Engineer: The target is an HNH domain-containing protein.

Target sequence: MQPNNTNTYGNPWSLETRIAVWQKAKKIEGTNPNFVRLDAYGAVIEWKRFGKNSPNGTGWYIEHIVPISQGGTDSINNLHAVQWIPTESDEIEKVQEITRF

Starting minibinder: MLEKLKEIAKEAYRELLKQVAKYYKEASKGGPGAEEALQKFYIIVFLAKTVYRLIRVLKRLLEEEEKKQ

Predicted structure:
């Protein structure tokens, strides 16, 4: 099941919230922290890949730390960045193998 | 035993992050070899995530060992 990547009202996250959540992500020494950081679980995320669930593995979304179903809010303290984990990575390898011809 | 494995994994994670930075920088320059650098970047990204998750598992196992004692 794909994450919704929406606030408690079902709306897309504002740019202001995306920036605030991004600033919470850990920096990677030797990189520009405006473009690449670590998510809450130590996975690499890229700013430009927000909402991207493609096979390159650095897409990310905003996750509620306390889920909405359990009363979680849209407060910045309750939000963190999480890399989208592609369940289709095996399918991408198959497509890449086919297209090598 | 588990403590030593956790410390080894932490060092490996640190080294993998250095490689992430290296290949991200090379891919960002463009030109010859940028596509190969980008492919390596995503491979290293996957490895770093895997090692980080291993570190978390090892931490949990060590906490369980302490509870038994």
């Amino acid at each position: 099941m794909q994450p919704n990547n929406t606030n408690t009202y079902g709306n897309p996250w504002s740019l202001e919230t995306r920036i605030a959540v991004w600033q919470k992500a850990k920096k990677i020494e030797g990189t520009n922290p405006n473009f690449v950081r670590l998510d809450a679980y130590g996975a690499v995320i890229e700013w430009k890949r927000f909402g991207k669930n493609s096979p390159n593995g650095t897409g990310w979304y905003i996750e509620h730390i306390v889920p909405i179903s359990q009363g979680g809010t849209d407060s910045i303290n309750n939000l963190h960045a999480v890399q989208w984990i592609p369940t289709e990575s095996d399918e991408i390898e198959k497509v890449q193998e086919i297209t090598r011809f | 035993m588990l403590e030593k494995l956790k410390e080894i994994a932490k060092e490996a994670y640190r080294e993998l992050l250095k490689q992430v930075a290296k290949y991200y920088k090379e891919a960002s320059k463009g030109g010859p070899g940028a596509e190969e650098a980008l492919q390596k970047f995503y491979i290293i990204v996957f490895l770093a995530k895997t090692v980080y998750r291993l570190i978390r598992v090892l931490k949990r196992l060590l906490e369980e060992e302490e509870k038994k004692q």

All structures and binding changes here are computed predictions, not lab measurements.

Is binding worse or better with the binder mutations Y24F, Y42F and R56L?

Analyst: Worse, by prediction. In the starting binder, Y24 lies against target V36 and E46, Y42 hydrogen-bonds to target E46, and R56 rests on target Y41. Y42F removes the bonding hydroxyl, which may matter, but the mutant has no reliable pose and no single mutation can be blamed.

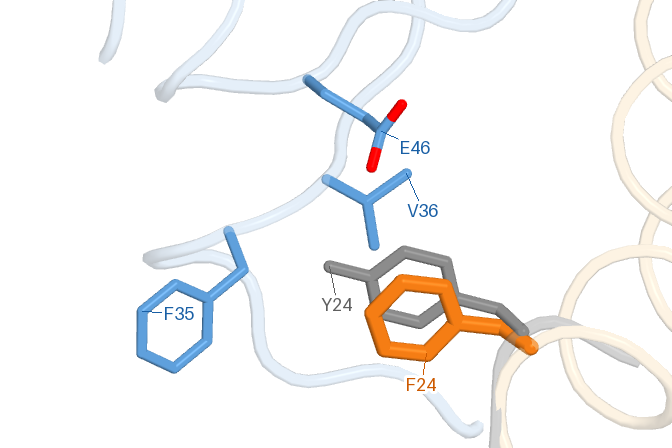
Y24F overlaid on the earlier pose near target F35, V36 and E46, with the old side chain gray, the new one orange and target residues blue. Only one of the repeated predictions is pictured each time, with dashes for its possible hydrogen bonds; the text goes by what most predictions agree on, which may be fewer bonds.

Engineer: Is the Y13M, F41L, Y52F mutant a poorer binder than the baseline?

Analyst: Yes, it is predicted to be poorer. Binder Y13 hydrogen-bonds to the backbone of target G42, a bond methionine is unlikely to replace. Binder F41 covers target V44, E46 and T58, while binder Y52 meets target Y41 and G42. The mutant cannot be placed with confidence, so its contacts are unknown.

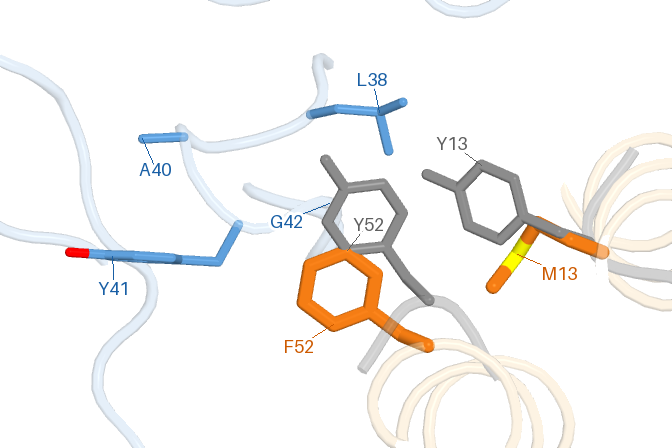
Y52F and Y13M overlaid on the earlier pose, with target L38, A40, Y41 and G42.

Engineer: Is the version with V20W, K49H and R56M a better binder?

Analyst: No, it is modelled as a poorer one. Binder V20 touches target V44, K49 hydrogen-bonds to target Q83, and R56 contacts target Y41. Tryptophan might crowd a space suited to valine, and histidine might miss the bond, but without a dependable pose these are guesses.

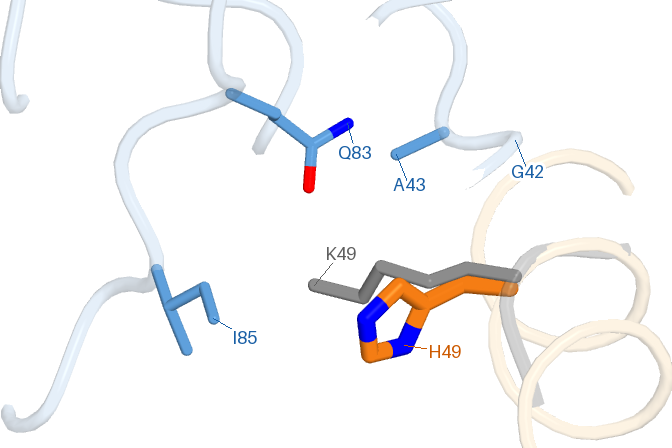
K49H overlaid on the earlier pose, with target G42, A43, Q83 and I85.

Engineer: Does binding get worse or better with V45A?

Analyst: Far better, the prediction says, and this becomes the baseline. On the binder's second helix, valine contacts target V44 and T58, while alanine keeps only V44. I infer that the branched side chain is too bulky here, and that a lone methyl lets the helix settle against the target strand.

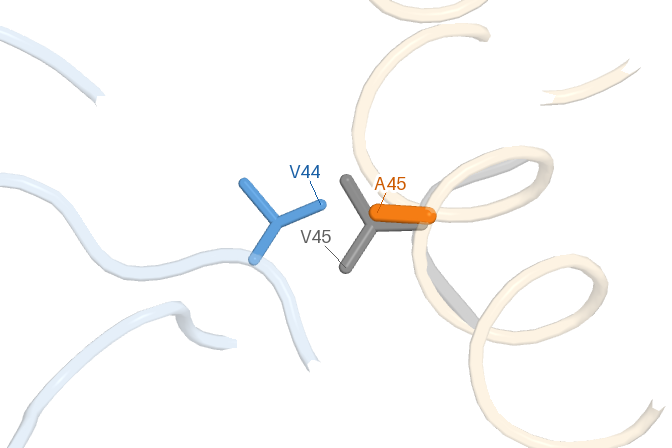
V45A beside target V44, with the old binder overlaid on the new pose.

Engineer: Should I expect Y52A to leave binding intact, or change it?

Analyst: Expect a large change for the better, so it joins V45A in the baseline. The tyrosine, further along the second helix, lies on target Y41 and G42; alanine touches only G42. The pose shifts: binder Y24 gains target F35 and binder K49 gains packing against target Q83, though binder Y42 leaves target G57. Removing the ring may let the whole binder seat better.

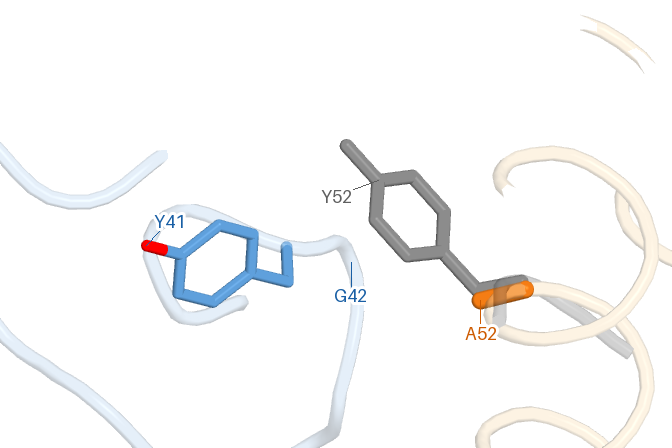
Y52A beside target Y41 and G42, with the old binder overlaid on the new pose.

Engineer: With L17M, would the binder hold the target more firmly?

Analyst: No, less firmly in the model, so leucine stays. Both side chains reach target L38 from the first helix, but with methionine, binder A21 loses target G30 and binder Y24 loses target F35. Leucine's compact branched shape may position this helix better than a flexible chain does.

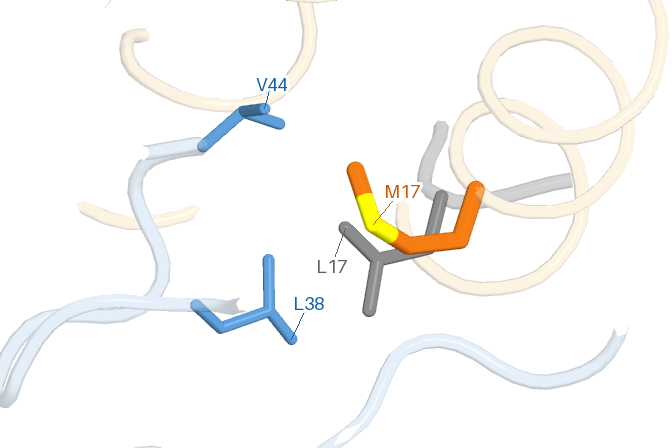
L17M with target L38 and V44.

Engineer: Is binding worse or better with F46W?

Analyst: Neither; predicted binding is about unchanged. On the second helix, phenylalanine touches target K94. Tryptophan adds target V95 and I98, and binder I43 also reaches that I98. The extra contact brings no evident benefit, so the baseline stands.

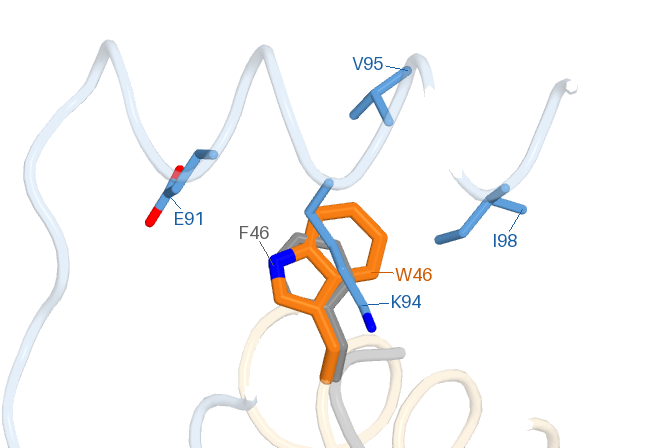
F46W with target E91, K94, V95 and I98.

Engineer: Is the R14A mutant a poorer binder than the baseline?

Analyst: No, it is computed to be equivalent, and is not kept. Neither residue at this first-helix position has a lasting target contact, which probably explains why the charge is dispensable.

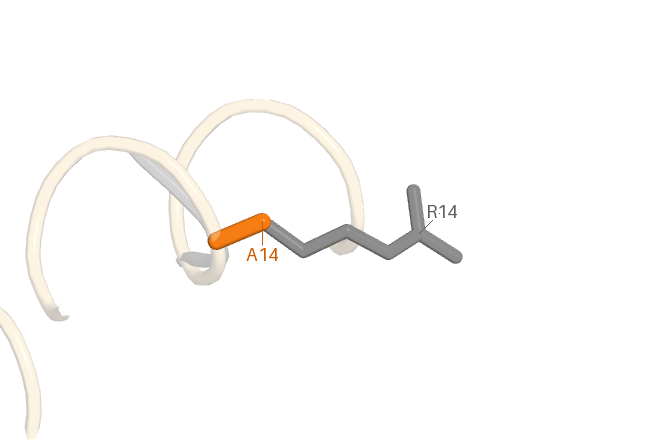
R14A, with no target residue close enough to draw.

Engineer: Is the A45S version a better binder?

Analyst: No, they are predicted to be on par, and alanine stays. Both touch target V44. Serine is nearly as small, which fits the idea that size matters more than hydrophobicity here.

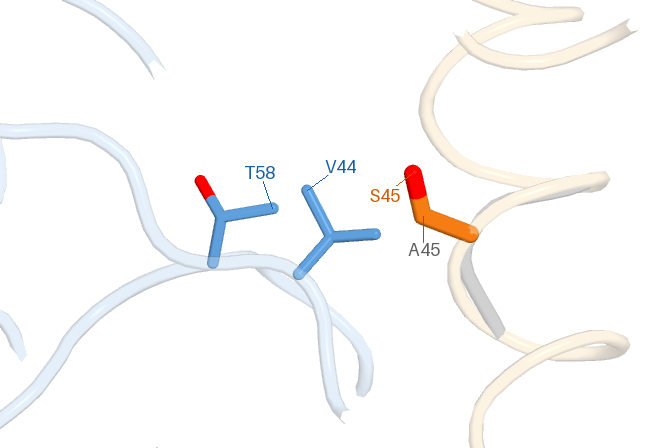
A45S with target V44 and T58.

Engineer: Does binding get worse or better with I43W?

Analyst: Most likely neither, going by the prediction. This second-helix isoleucine makes no consistent target contact, and even the much larger tryptophan finds none. The baseline is unchanged.

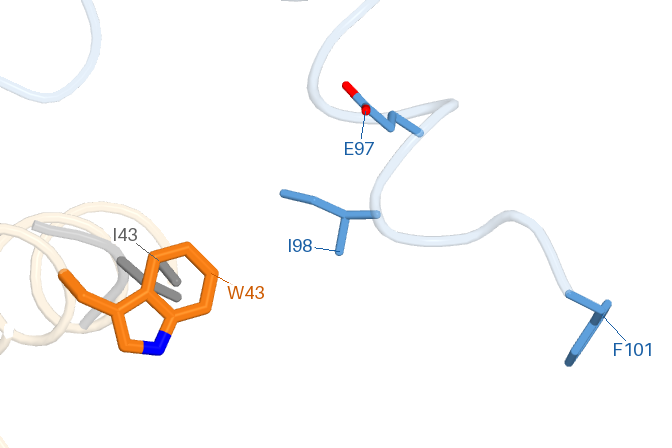
I43W with target E97, I98 and F101.

Engineer: Should I expect F46Y to leave binding intact, or change it?

Analyst: Expect it to stay intact. Tyrosine preserves the contact with target K94 and adds target I98. As with tryptophan, reaching further over this patch seems to earn nothing, so phenylalanine remains.

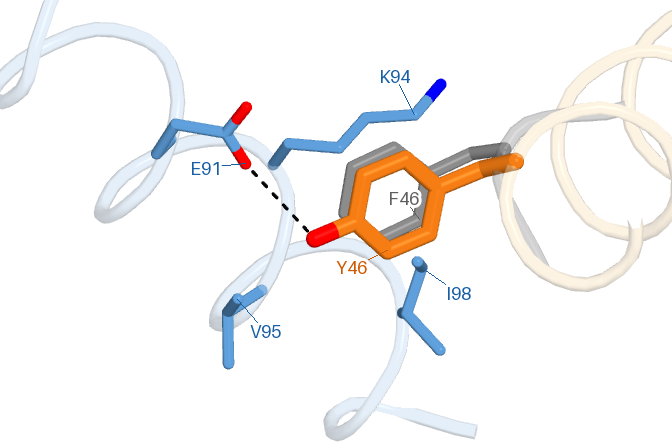
F46Y with target E91, K94, V95 and I98.

Engineer: With Y13R, F41V and R53E, would the binder hold on more firmly?

Analyst: No, far less firmly by prediction. In the baseline, binder Y13 bonds to target G42, binder F41 spans target V36, V44, E46 and T58, and binder R53 forms a salt bridge with target E91. Valine offers less surface than phenylalanine, and glutamate could repel that E91. With no trustworthy pose and three simultaneous mutations, the cause stays open.

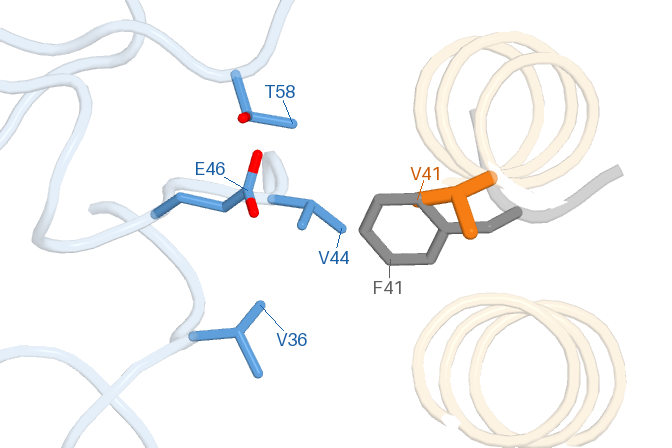
F41V with target V36, V44, E46 and T58.

Engineer: Is binding worse or better with Y13H, Y24W and I44Y?

Analyst: Neither, as modelled, and none is carried forward. Histidine keeps the hydrogen bond to the backbone of target G42. Tryptophan retains target F35 and V36 and extends to the target's loop residues T31 and N32. Binder position 44 has no stable contact either way. The mutations could each be neutral or could offset one another.

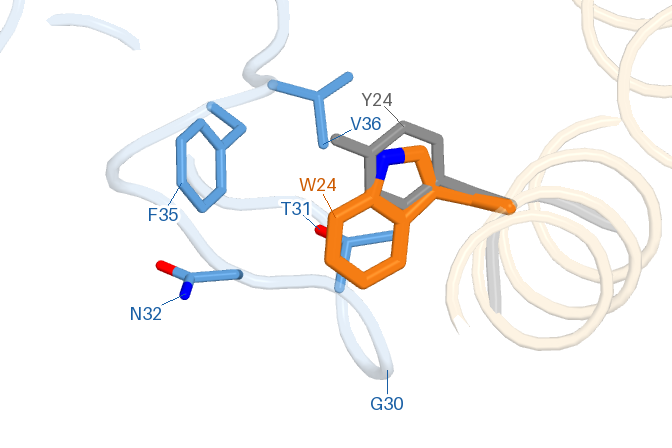
Y24W near target T31, N32, F35 and V36, with the old binder overlaid on the new pose.

Engineer: Is the mutant with only Y24F a poorer binder than the baseline?

Analyst: No, an equivalent one by prediction, so tyrosine stays. Both rings lie against target F35 and V36, suggesting that the ring does the work and the hydroxyl adds little.

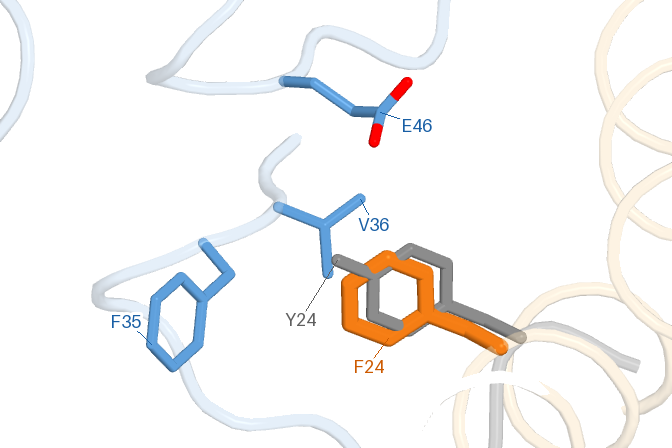
Y24F with target F35, V36 and E46.

Engineer: Is the L47V version a better binder?

Analyst: No, they are modelled as level, and the baseline holds. Neither side chain engages the target steadily from this second-helix position, so shortening it presumably costs the interface nothing.

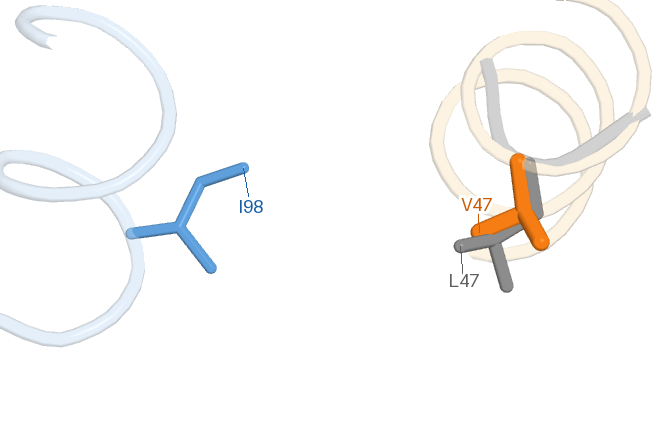
L47V with target I98.

Engineer: Does binding get worse or better with F41L, A45L and R53N?

Analyst: Far worse, according to the prediction. The mutant drops the ring that covers target V44 and E46, puts bulk where alanine meets that same V44, and removes the charge paired with target E91. Crowding at binder position 45 would fit the valine, alanine and serine results, but no reliable pose emerges and the other mutations may contribute.

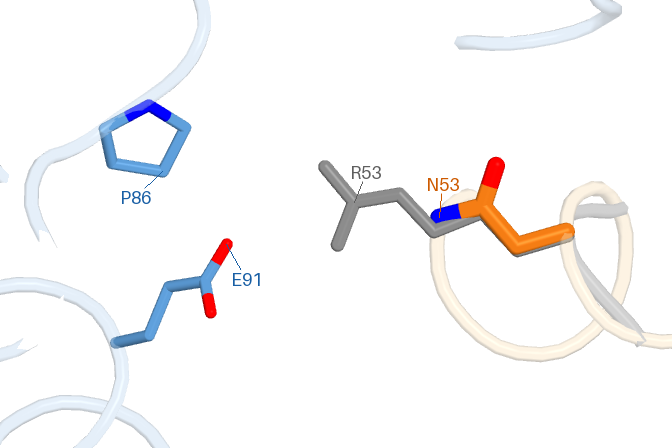
R53N overlaid on the earlier pose, with target P86 and E91.

Engineer: Should I expect K25R, I43L and A45S to leave binding intact, or change it?

Analyst: Expect it to remain intact, with the baseline staying as it is. Binder K25 only grazes target G30, whereas arginine hydrogen-bonds to its backbone. Binder position 43 still lacks a steady contact, and serine still touches target V44. The new bond may merely replace one with water.

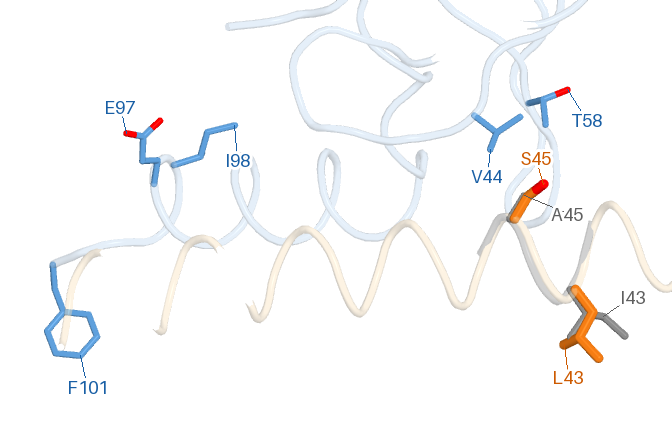
A45S and I43L with target V44, T58, E97, I98 and F101.

Engineer: With A12L, Y24W and K49S, would the binder hold on more firmly?

Analyst: Yes, more firmly by prediction, and all three enter the baseline. Binder position 12 has no steady contact before or after. Tryptophan again adds target T31 and N32. Serine, like lysine, touches target A43 and hydrogen-bonds to target Q83; it gives up packing on that Q83 but adds a bond to the backbone of target V44. The pose shifts, and binder V20 and F41 both lose target V44. A short polar residue may suit this close approach to the strand, but no mutant isolates K49S, so the credit belongs to the set.

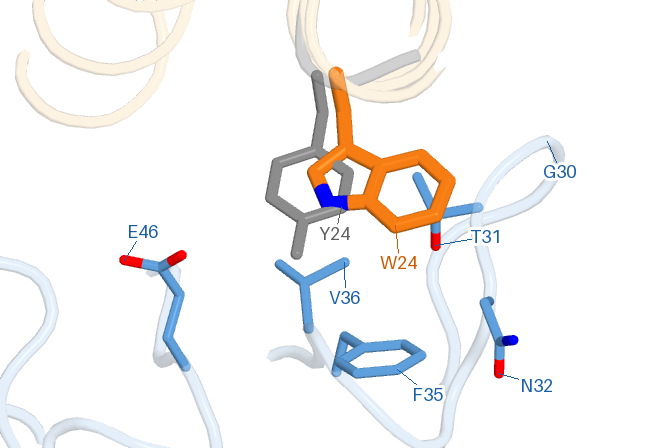
Y24W with target G30, T31, N32, F35, V36 and E46.

Engineer: Which design is best overall?

Analyst: The one carrying A12L, Y24W, V45A, K49S and Y52A. It is predicted to bind far better than the start, with a confidently modelled interface.

Its sequence: MLEKLKEIAKELYRELLKQVAKYWKEASKGGPGAEEALQKFYIIAFLASTVARLIRVLKRLLEEEEKKQ

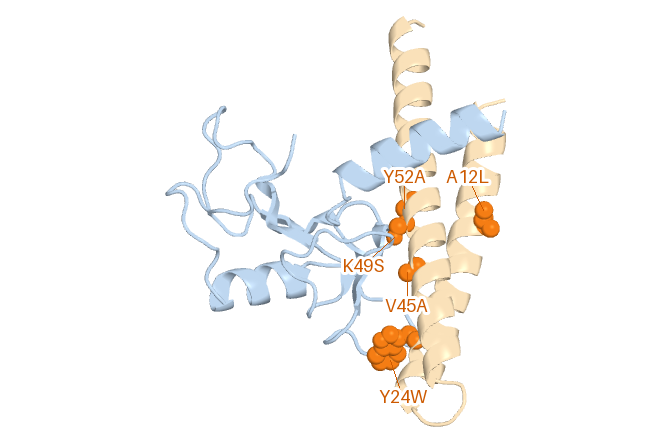
The final complex, with the target pale blue, the binder pale orange and side chains that differ from the start as orange spheres.

Engineer: What does this target want from a binder?

Analyst: Above all, the predictions favor small side chains where the second helix meets target G42 through V44: alanine or serine at binder position 45 and alanine at 52. Serine at binder position 49 fits that pattern, on less direct evidence.

Larger residues surround them. On the first helix, the predictions favor leucine over methionine at 17, against target L38. They accept any of the three large aromatics at 24, against target F35 and V36, and tyrosine or histidine at 13, bonding to target G42. On the second helix, the best design keeps F41 and Y42 against target E46, R53 against target Q83 and I85, and R56 against target Y41. Every mutant altering those four fares worse, though always with several mutations at once.

The predictions argue against bulk at binder positions 45 and 52, and against replacing several of those surrounding contacts together. They show no gain from larger rings at binder position 46, or from the mutations tried at 14, 43 and 47.